# A nanobody against a winged helix-turn-helix domain

The target was a winged helix-turn-helix domain-containing protein from Coriobacteriales. Its site posed a mixed chemical problem: a binder had to cover hydrophobic side chains, satisfy the polar backbone of an N-terminal loop and accommodate the positive charges nearby.

Target sequence: MNGRPVELARKDFDIVALLAKRPGQVFDRAMVHDLAWDEPGDPSVVTEHIRRIRRAFAQAGCETDPIATQWGVGYSWRA

Starting nanobody: DVQLVESGGGLVQPGGSLRLSCAASESLFASYSMAWYRQGPGEQRELVAVIFPDGNTVYADSVKGRFTISRDNAKNMVYLLMSNLRPEDTAVYYCNRLDKDPWGQGTQVTVSS

All structures and binding effects described here were computed, not measured. Numbering runs sequentially along each chain, without an antibody scheme.

At the start, the binder's CDR2 lay along the target's N-terminal loop and reached its Phe57 and Trp77. Framework residues covered the target's Phe13, while CDR3 met its Ala20 and Lys21. Each mutant was built from and compared with the working design, the best so far. Edited residues are always the binder's, and the residues they touch are the target's.

## CDR2 and the CDR3 contact

The first mutant had tyrosine in place of Asp54, which grazed Asn2 and Cys62, and isoleucine in place of Leu98, which rested on Ala20 and Lys21. Carrying both, the binder was predicted to interact more weakly than the starting design. No reliable pose emerged to show which edit was responsible.

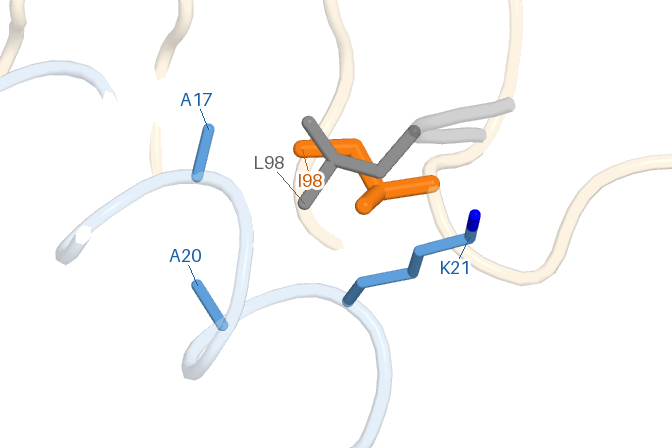
Isoleucine in place of Leu98, overlaid on the earlier pose, with the old side chain gray, the new one orange and target Ala17, Ala20 and Lys21 blue. The close-ups each come from a single predicted structure, whose polar contacts are dashed; some don't hold up in repeat predictions, and the text doesn't count them.

Next came phenylalanine in place of Asn56, which lay against Val6. Predicted affinity improved greatly, and this became the working design. The ring kept Val6 and added the target's Arg4, Ala60, Gly61 and Cys62, probably filling a largely nonpolar hollow that the small amide could not. Nearby, the binder's Gly55 gained a backbone hydrogen bond with Arg4, and its Thr57 reached Gly3.

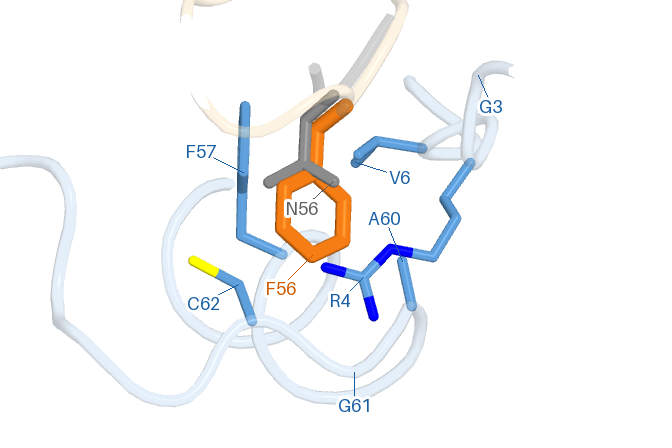
Phenylalanine in place of Asn56, among target Arg4, Val6, Ala60, Gly61 and Cys62.

One mutant combined tyrosine in place of Phe52, serine in place of Thr57 and phenylalanine in place of Leu98. Phe52 had touched the target's Phe57 and Trp77, Thr57 had met Gly3 and paired backbones with Arg4 and Val6, and Leu98 had covered Ala20 and Lys21. Under these edits, the modelled interface became much weaker. Without a dependable pose, the cost could not be divided among them.

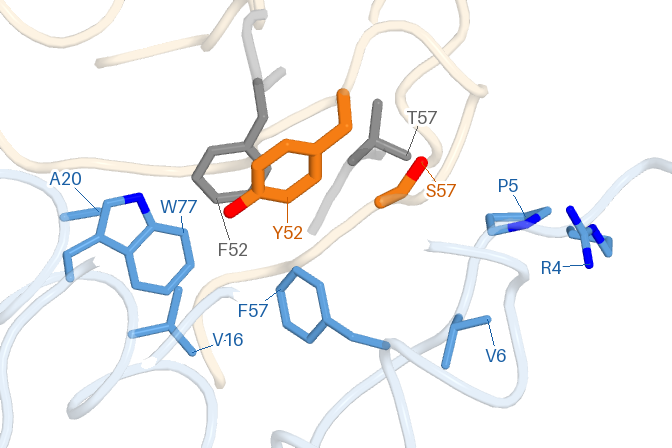
Tyrosine in place of Phe52 and serine in place of Thr57, with target Arg4, Val6, Phe57 and Trp77.

Glutamate in place of Leu98 was tried alone, at the contact with Ala20 and Lys21. Relative to the working design, it was predicted to strongly disfavor complex formation, and no pose could be trusted. A nearby lysine might seem to invite an acid, but leucine was probably covering the alanine's methyl group and the lysine's hydrocarbon stem, which a carboxylate would do poorly.

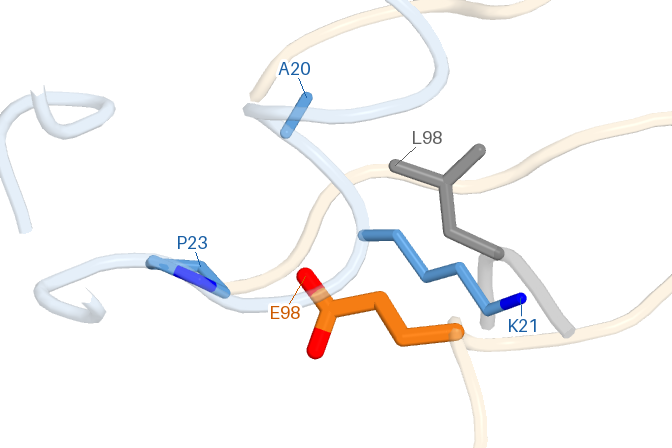
Glutamate in place of Leu98, overlaid on the earlier pose beside target Ala20, Lys21 and Pro23.

Arginine in place of Gly55, whose backbone bonded to Arg4, came with serine in place of Phe56, which spanned Arg4, Val6 and the target's Ala60 to Cys62. The computed interaction was far weaker than that of the working design. Arg55 only brushed Asn2 and Gly3, without the backbone bond, and Ser56 hardly reached the hollow. Either loss could have mattered.

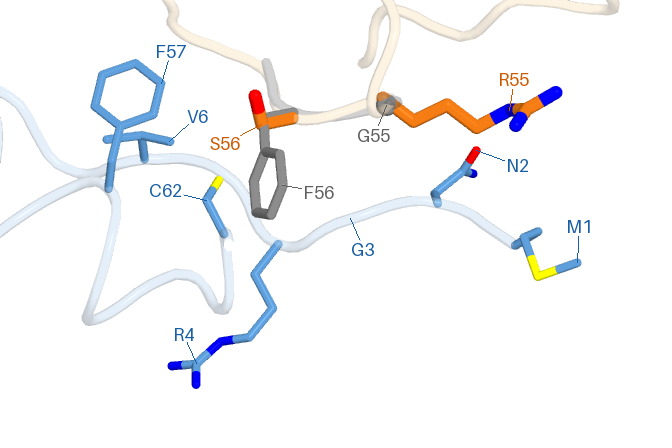
Arginine in place of Gly55 and serine in place of Phe56, near target Asn2, Gly3, Arg4, Val6 and Cys62.

Phenylalanine in place of Tyr59, which skimmed Pro5 and Phe13, accompanied glutamine in place of Asp99, the salt-bridge partner of Lys21. Predicted affinity diminished sharply, with no settled pose. Losing the charge pair was a plausible cause, though that edit was not isolated.

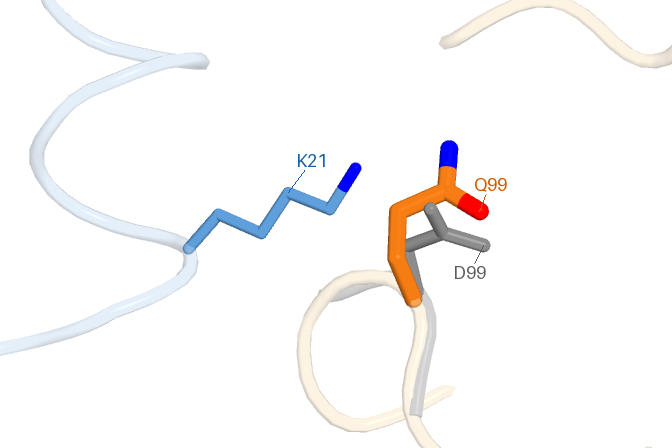
Glutamine in place of Asp99, overlaid on the earlier pose beside target Lys21.

The next mutant had serine in place of Phe52, valine in place of Phe56 and valine in place of Leu98. The old residues touched the target's Phe57 and Trp77, the hollow by Val6, and Ala20 and Lys21, respectively. The interface was expected to become much weaker. No firm pose resulted, and shrinking three hydrophobic side chains probably removed too much buried surface.

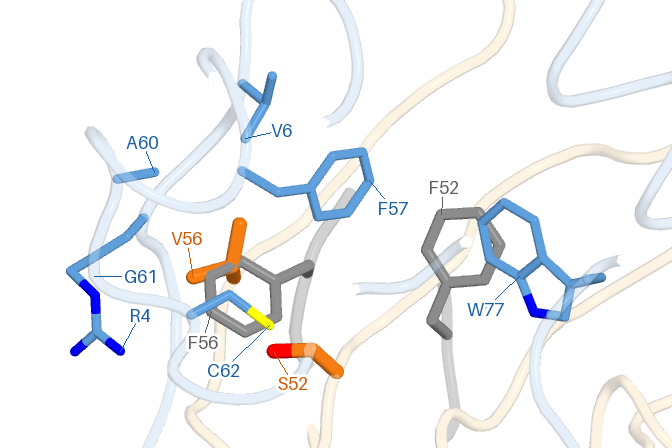
Serine in place of Phe52 and valine in place of Phe56, with target Val6, Phe57, Cys62 and Trp77.

## The N-terminal loop and its flanking patches

Tyrosine in place of Gly55 and valine in place of Thr57 altered two residues paired with the target's loop backbone, while asparagine in place of Asp99 altered the partner of Lys21. Together they seemed, in the prediction, to strongly disfavor the complex. The backbone bonds survived, Tyr55 reached Met1 and Val57 added Pro5, but Asn99 made only glancing contact with Lys21. The missing salt bridge was again a suspect.

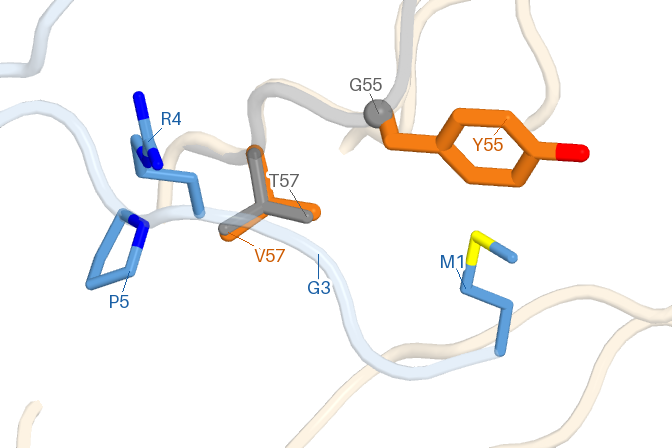
Tyrosine in place of Gly55 and valine in place of Thr57, along target Met1, Gly3, Arg4 and Pro5.

Threonine in place of Val58 was a single edit at a residue lying against Leu8 and Phe13. Carrying it, the binder formed a far weaker predicted interaction. Thr58 kept both contacts and even added a hydrogen bond to the backbone of Val6. Since the two side chains are similar in shape, the likely cost was burying a hydroxyl in a greasy patch, which the new bond did not repay.

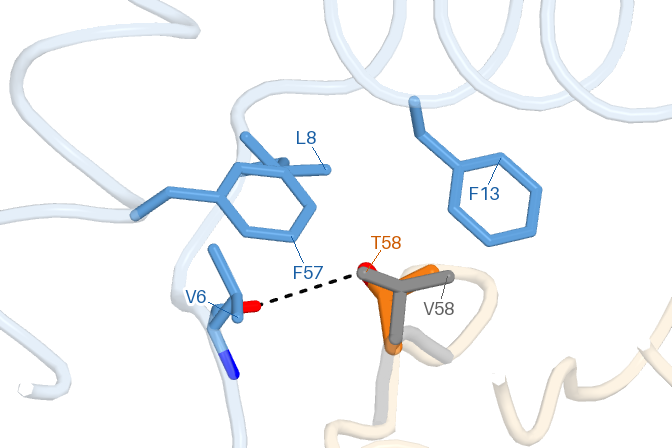
Threonine in place of Val58, beside target Val6, Leu8, Phe13 and Phe57.

Leucine in place of Phe52 and alanine in place of Phe56 removed the rings facing the target's Trp77 and Val6, and methionine in place of Asp99 removed the charge facing Lys21. Computed affinity fell far below that of the working design. The pose was uncertain, and any of the three could have been responsible.

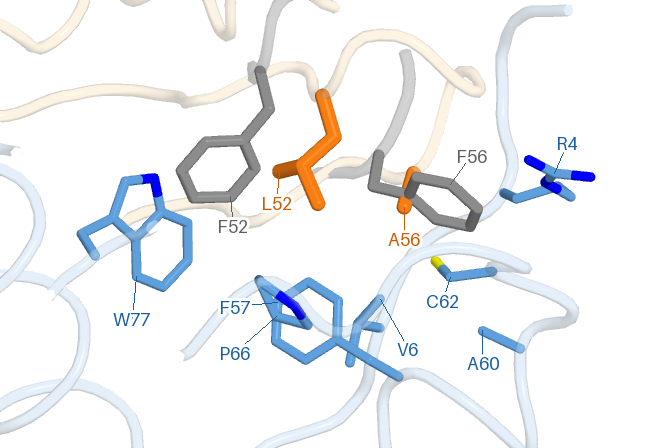
Leucine in place of Phe52 and alanine in place of Phe56, with target Val6, Phe57, Cys62 and Trp77.

Tryptophan in place of Thr57, which ran along Gly3, Arg4 and Val6, was paired with glutamine in place of Asp99, opposite Lys21. Under these edits, the predicted interface weakened greatly and had no clear pose. The indole may have crowded the loop, but losing the acid could also explain the result.

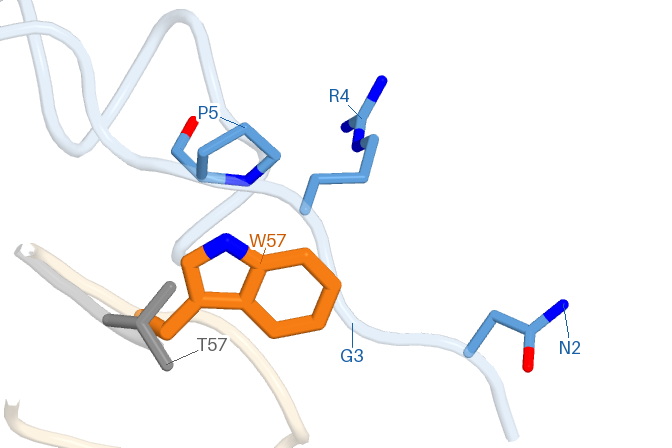
Tryptophan in place of Thr57, beside target Asn2, Gly3, Arg4 and Pro5.

Another mutant had histidine in place of Tyr59, at the edge of Pro5 and Phe13, and alanine in place of Leu98, over Ala20 and Lys21. The pair was computed to strongly disfavor association. No credible pose was found, though alanine would plausibly leave bare much of what leucine had covered.

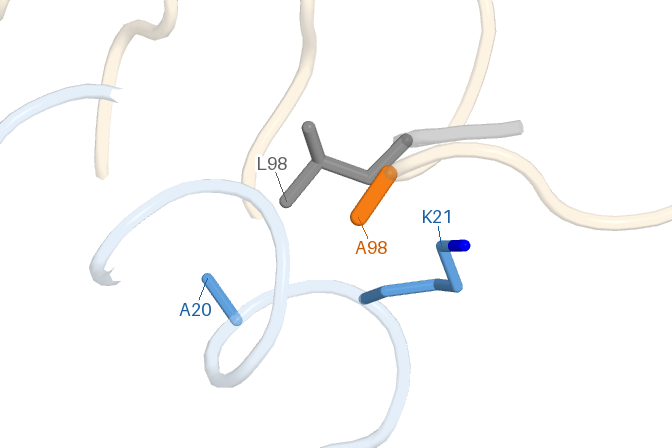
Alanine in place of Leu98, facing target Ala20 and Lys21.

Serine in place of Thr57, which touched Gly3 and bonded to Arg4 and Val6, was then combined with phenylalanine in place of Tyr59, which skimmed Pro5 and Phe13. The predicted interaction was stronger, and this mutant became the working design. Ser57 kept the backbone bonds, Phe59 settled on Pro5, and the binder's Ile69 gained a backbone bond with Gly3. Trimming a methyl and a hydroxyl may have let the loop seat better. Both edits had appeared in weaker mutants, which suggested that their companions had caused those losses.

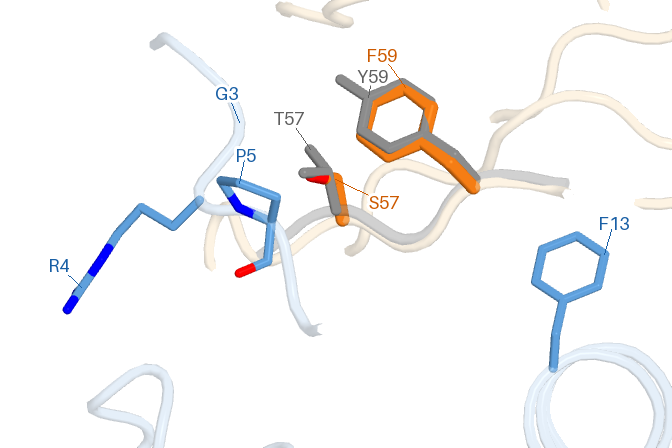
Serine in place of Thr57 and phenylalanine in place of Tyr59, with target Gly3, Arg4, Pro5 and Phe13.

## The hollow by Val6 and the helix at Ala20

Glutamate in place of Phe56, in the hollow between Val6 and Cys62, came with valine in place of Leu98, on Ala20 and Lys21. Predicted affinity dropped steeply, leaving no reliable pose. Despite the neighboring Arg4, a charge probably suited the hollow poorly, though the shorter valine may have contributed.

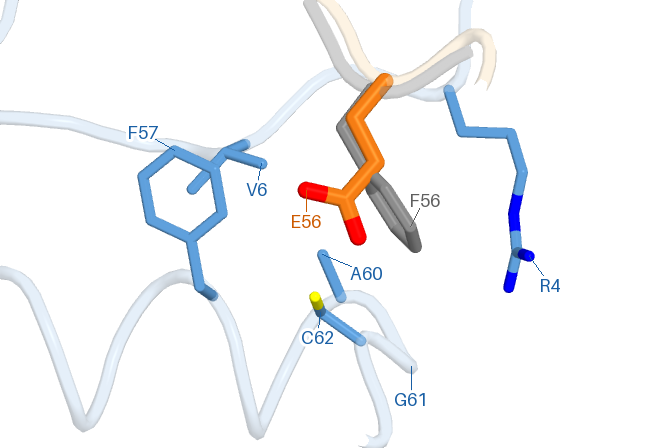
Glutamate in place of Phe56, overlaid on the earlier pose among target Arg4, Val6, Phe57 and Cys62.

The next edits were asparagine in place of Ser33, threonine in place of Pro53 and asparagine in place of Asp54. Ser33 had no lasting contact, Pro53 grazed Met1, and Asp54 grazed Met1 and Cys62. The modelled interface became stronger, and all three were carried forward. Asn33 hydrogen-bonded to the backbone of Ala20, Thr53 made no steady contact and Asn54 stayed peripheral. The binder's Phe52 gained Ala20 and its Ser57 met Gly3, while its Arg71 stopped resting on Met1. The longer reach of Asn33 offered one explanation, but no mutant tested it alone.

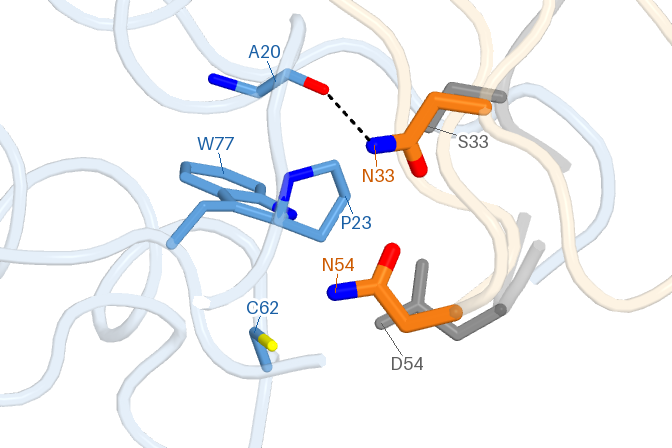
Asparagine in place of both Ser33 and Asp54, with target Ala20, Pro23, Cys62 and Trp77.

Leucine in place of Asn33, isoleucine in place of Phe52 and glutamate in place of Phe56 followed. These residues had supplied the bond to Ala20, the contacts with the target's Val16, Ala20, Phe57 and Trp77, and the filling of the hollow. The combination was predicted to strongly disfavor the complex. It gave no convincing pose, perhaps because three contact points changed at once.

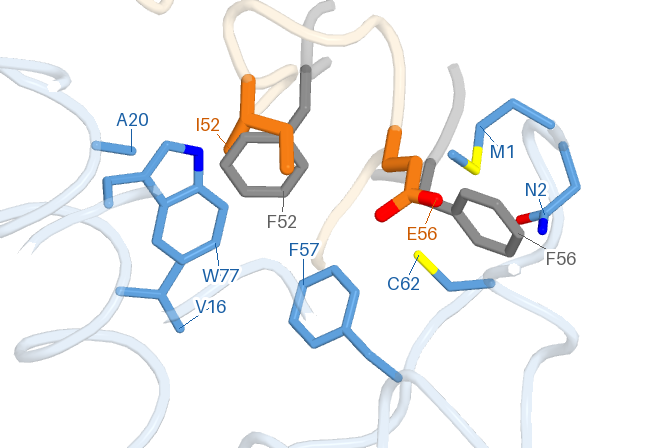
Isoleucine in place of Phe52 and glutamate in place of Phe56, with target Val16, Ala20, Phe57, Cys62 and Trp77.

Leucine in place of Phe56, glycine in place of Ser57 and histidine in place of Phe59 changed the residues on the hollow, the loop backbone and Pro5, respectively. The binder's computed interaction was far weaker. Leu56 touched the target's Met1, Arg4, Val6, Phe57 and Cys62 but missed its Ala60 and Gly61. Gly57 kept the backbone pairing without serine's additional bonds to Gly3 and Arg4, and His59 only brushed Pro5 and Phe13. These losses, and glycine's flexibility, may have added up.

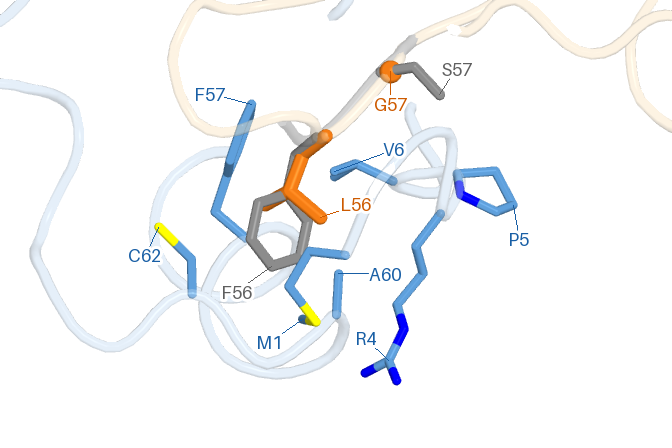
Leucine in place of Phe56 and glycine in place of Ser57, near target Met1, Arg4, Val6, Phe57 and Cys62.

Tyrosine in place of Gly55 was combined with tyrosine in place of Phe59 and tryptophan in place of Lys100. Gly55 had bonded to the backbone of Gly3 and Arg4, Lys100 to that of Lys21, and Phe59 had rested on Pro5. Predicted affinity diminished. Tyr55 reached Met1 but lost the Gly3 bond, Tyr59 made only light contact, and Trp100 found no steady partner. The added bulk apparently did not make up for the lost contacts.

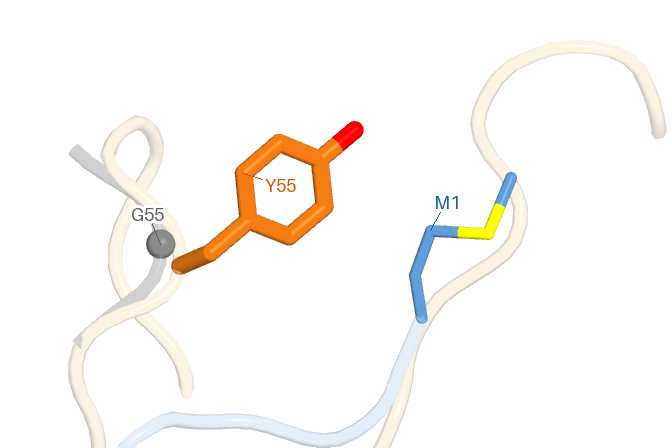
Tyrosine in place of Gly55, beside target Met1.

## What the target wants from a binder

The best design carried Asn33, Thr53, Asn54, Phe56, Ser57 and Phe59. It was predicted to bind far better than the start, with a confidently modelled interface.

Final sequence: DVQLVESGGGLVQPGGSLRLSCAASESLFASYNMAWYRQGPGEQRELVAVIFTNGFSVFADSVKGRFTISRDNAKNMVYLLMSNLRPEDTAVYYCNRLDKDPWGQGTQVTVSS

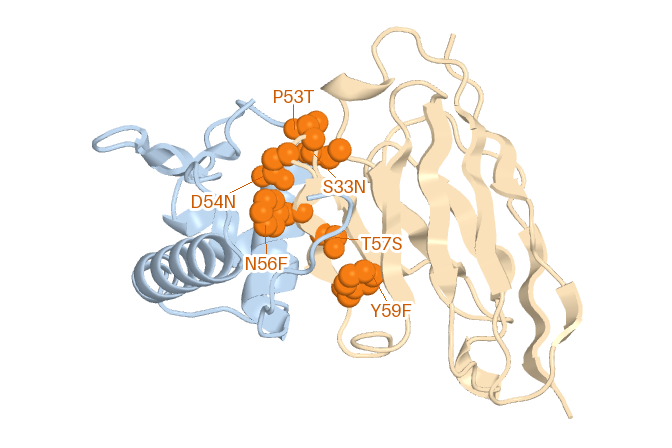
The final complex, with the target pale blue, the binder pale orange and side chains that differ from the start as orange spheres.

The predictions favored a CDR2 that paired with the backbone of the target's Gly3, Arg4 and Val6, with hydrophobic side chains on either side. Single edits gave the firmest evidence, supporting phenylalanine at binder position 56 for the hollow, valine at 58 for the target's Leu8 and Phe13, and leucine at 98 for its Ala20 and Lys21.

Combined edits gave softer support for phenylalanine at 52 against the target's Phe57 and Trp77, glycine at 55, serine at 57 and phenylalanine at 59 over its Pro5. They also favored asparagine at 33 for the target's Ala20 backbone and aspartate at 99 for its Lys21.

The predictions argued against putting polar or charged groups into the hydrophobic contacts, shrinking the rings at 52 and 56, or neutralizing position 99. An extra hydrogen bond or a nearby opposite charge did not justify giving up a well-fitted nonpolar side chain.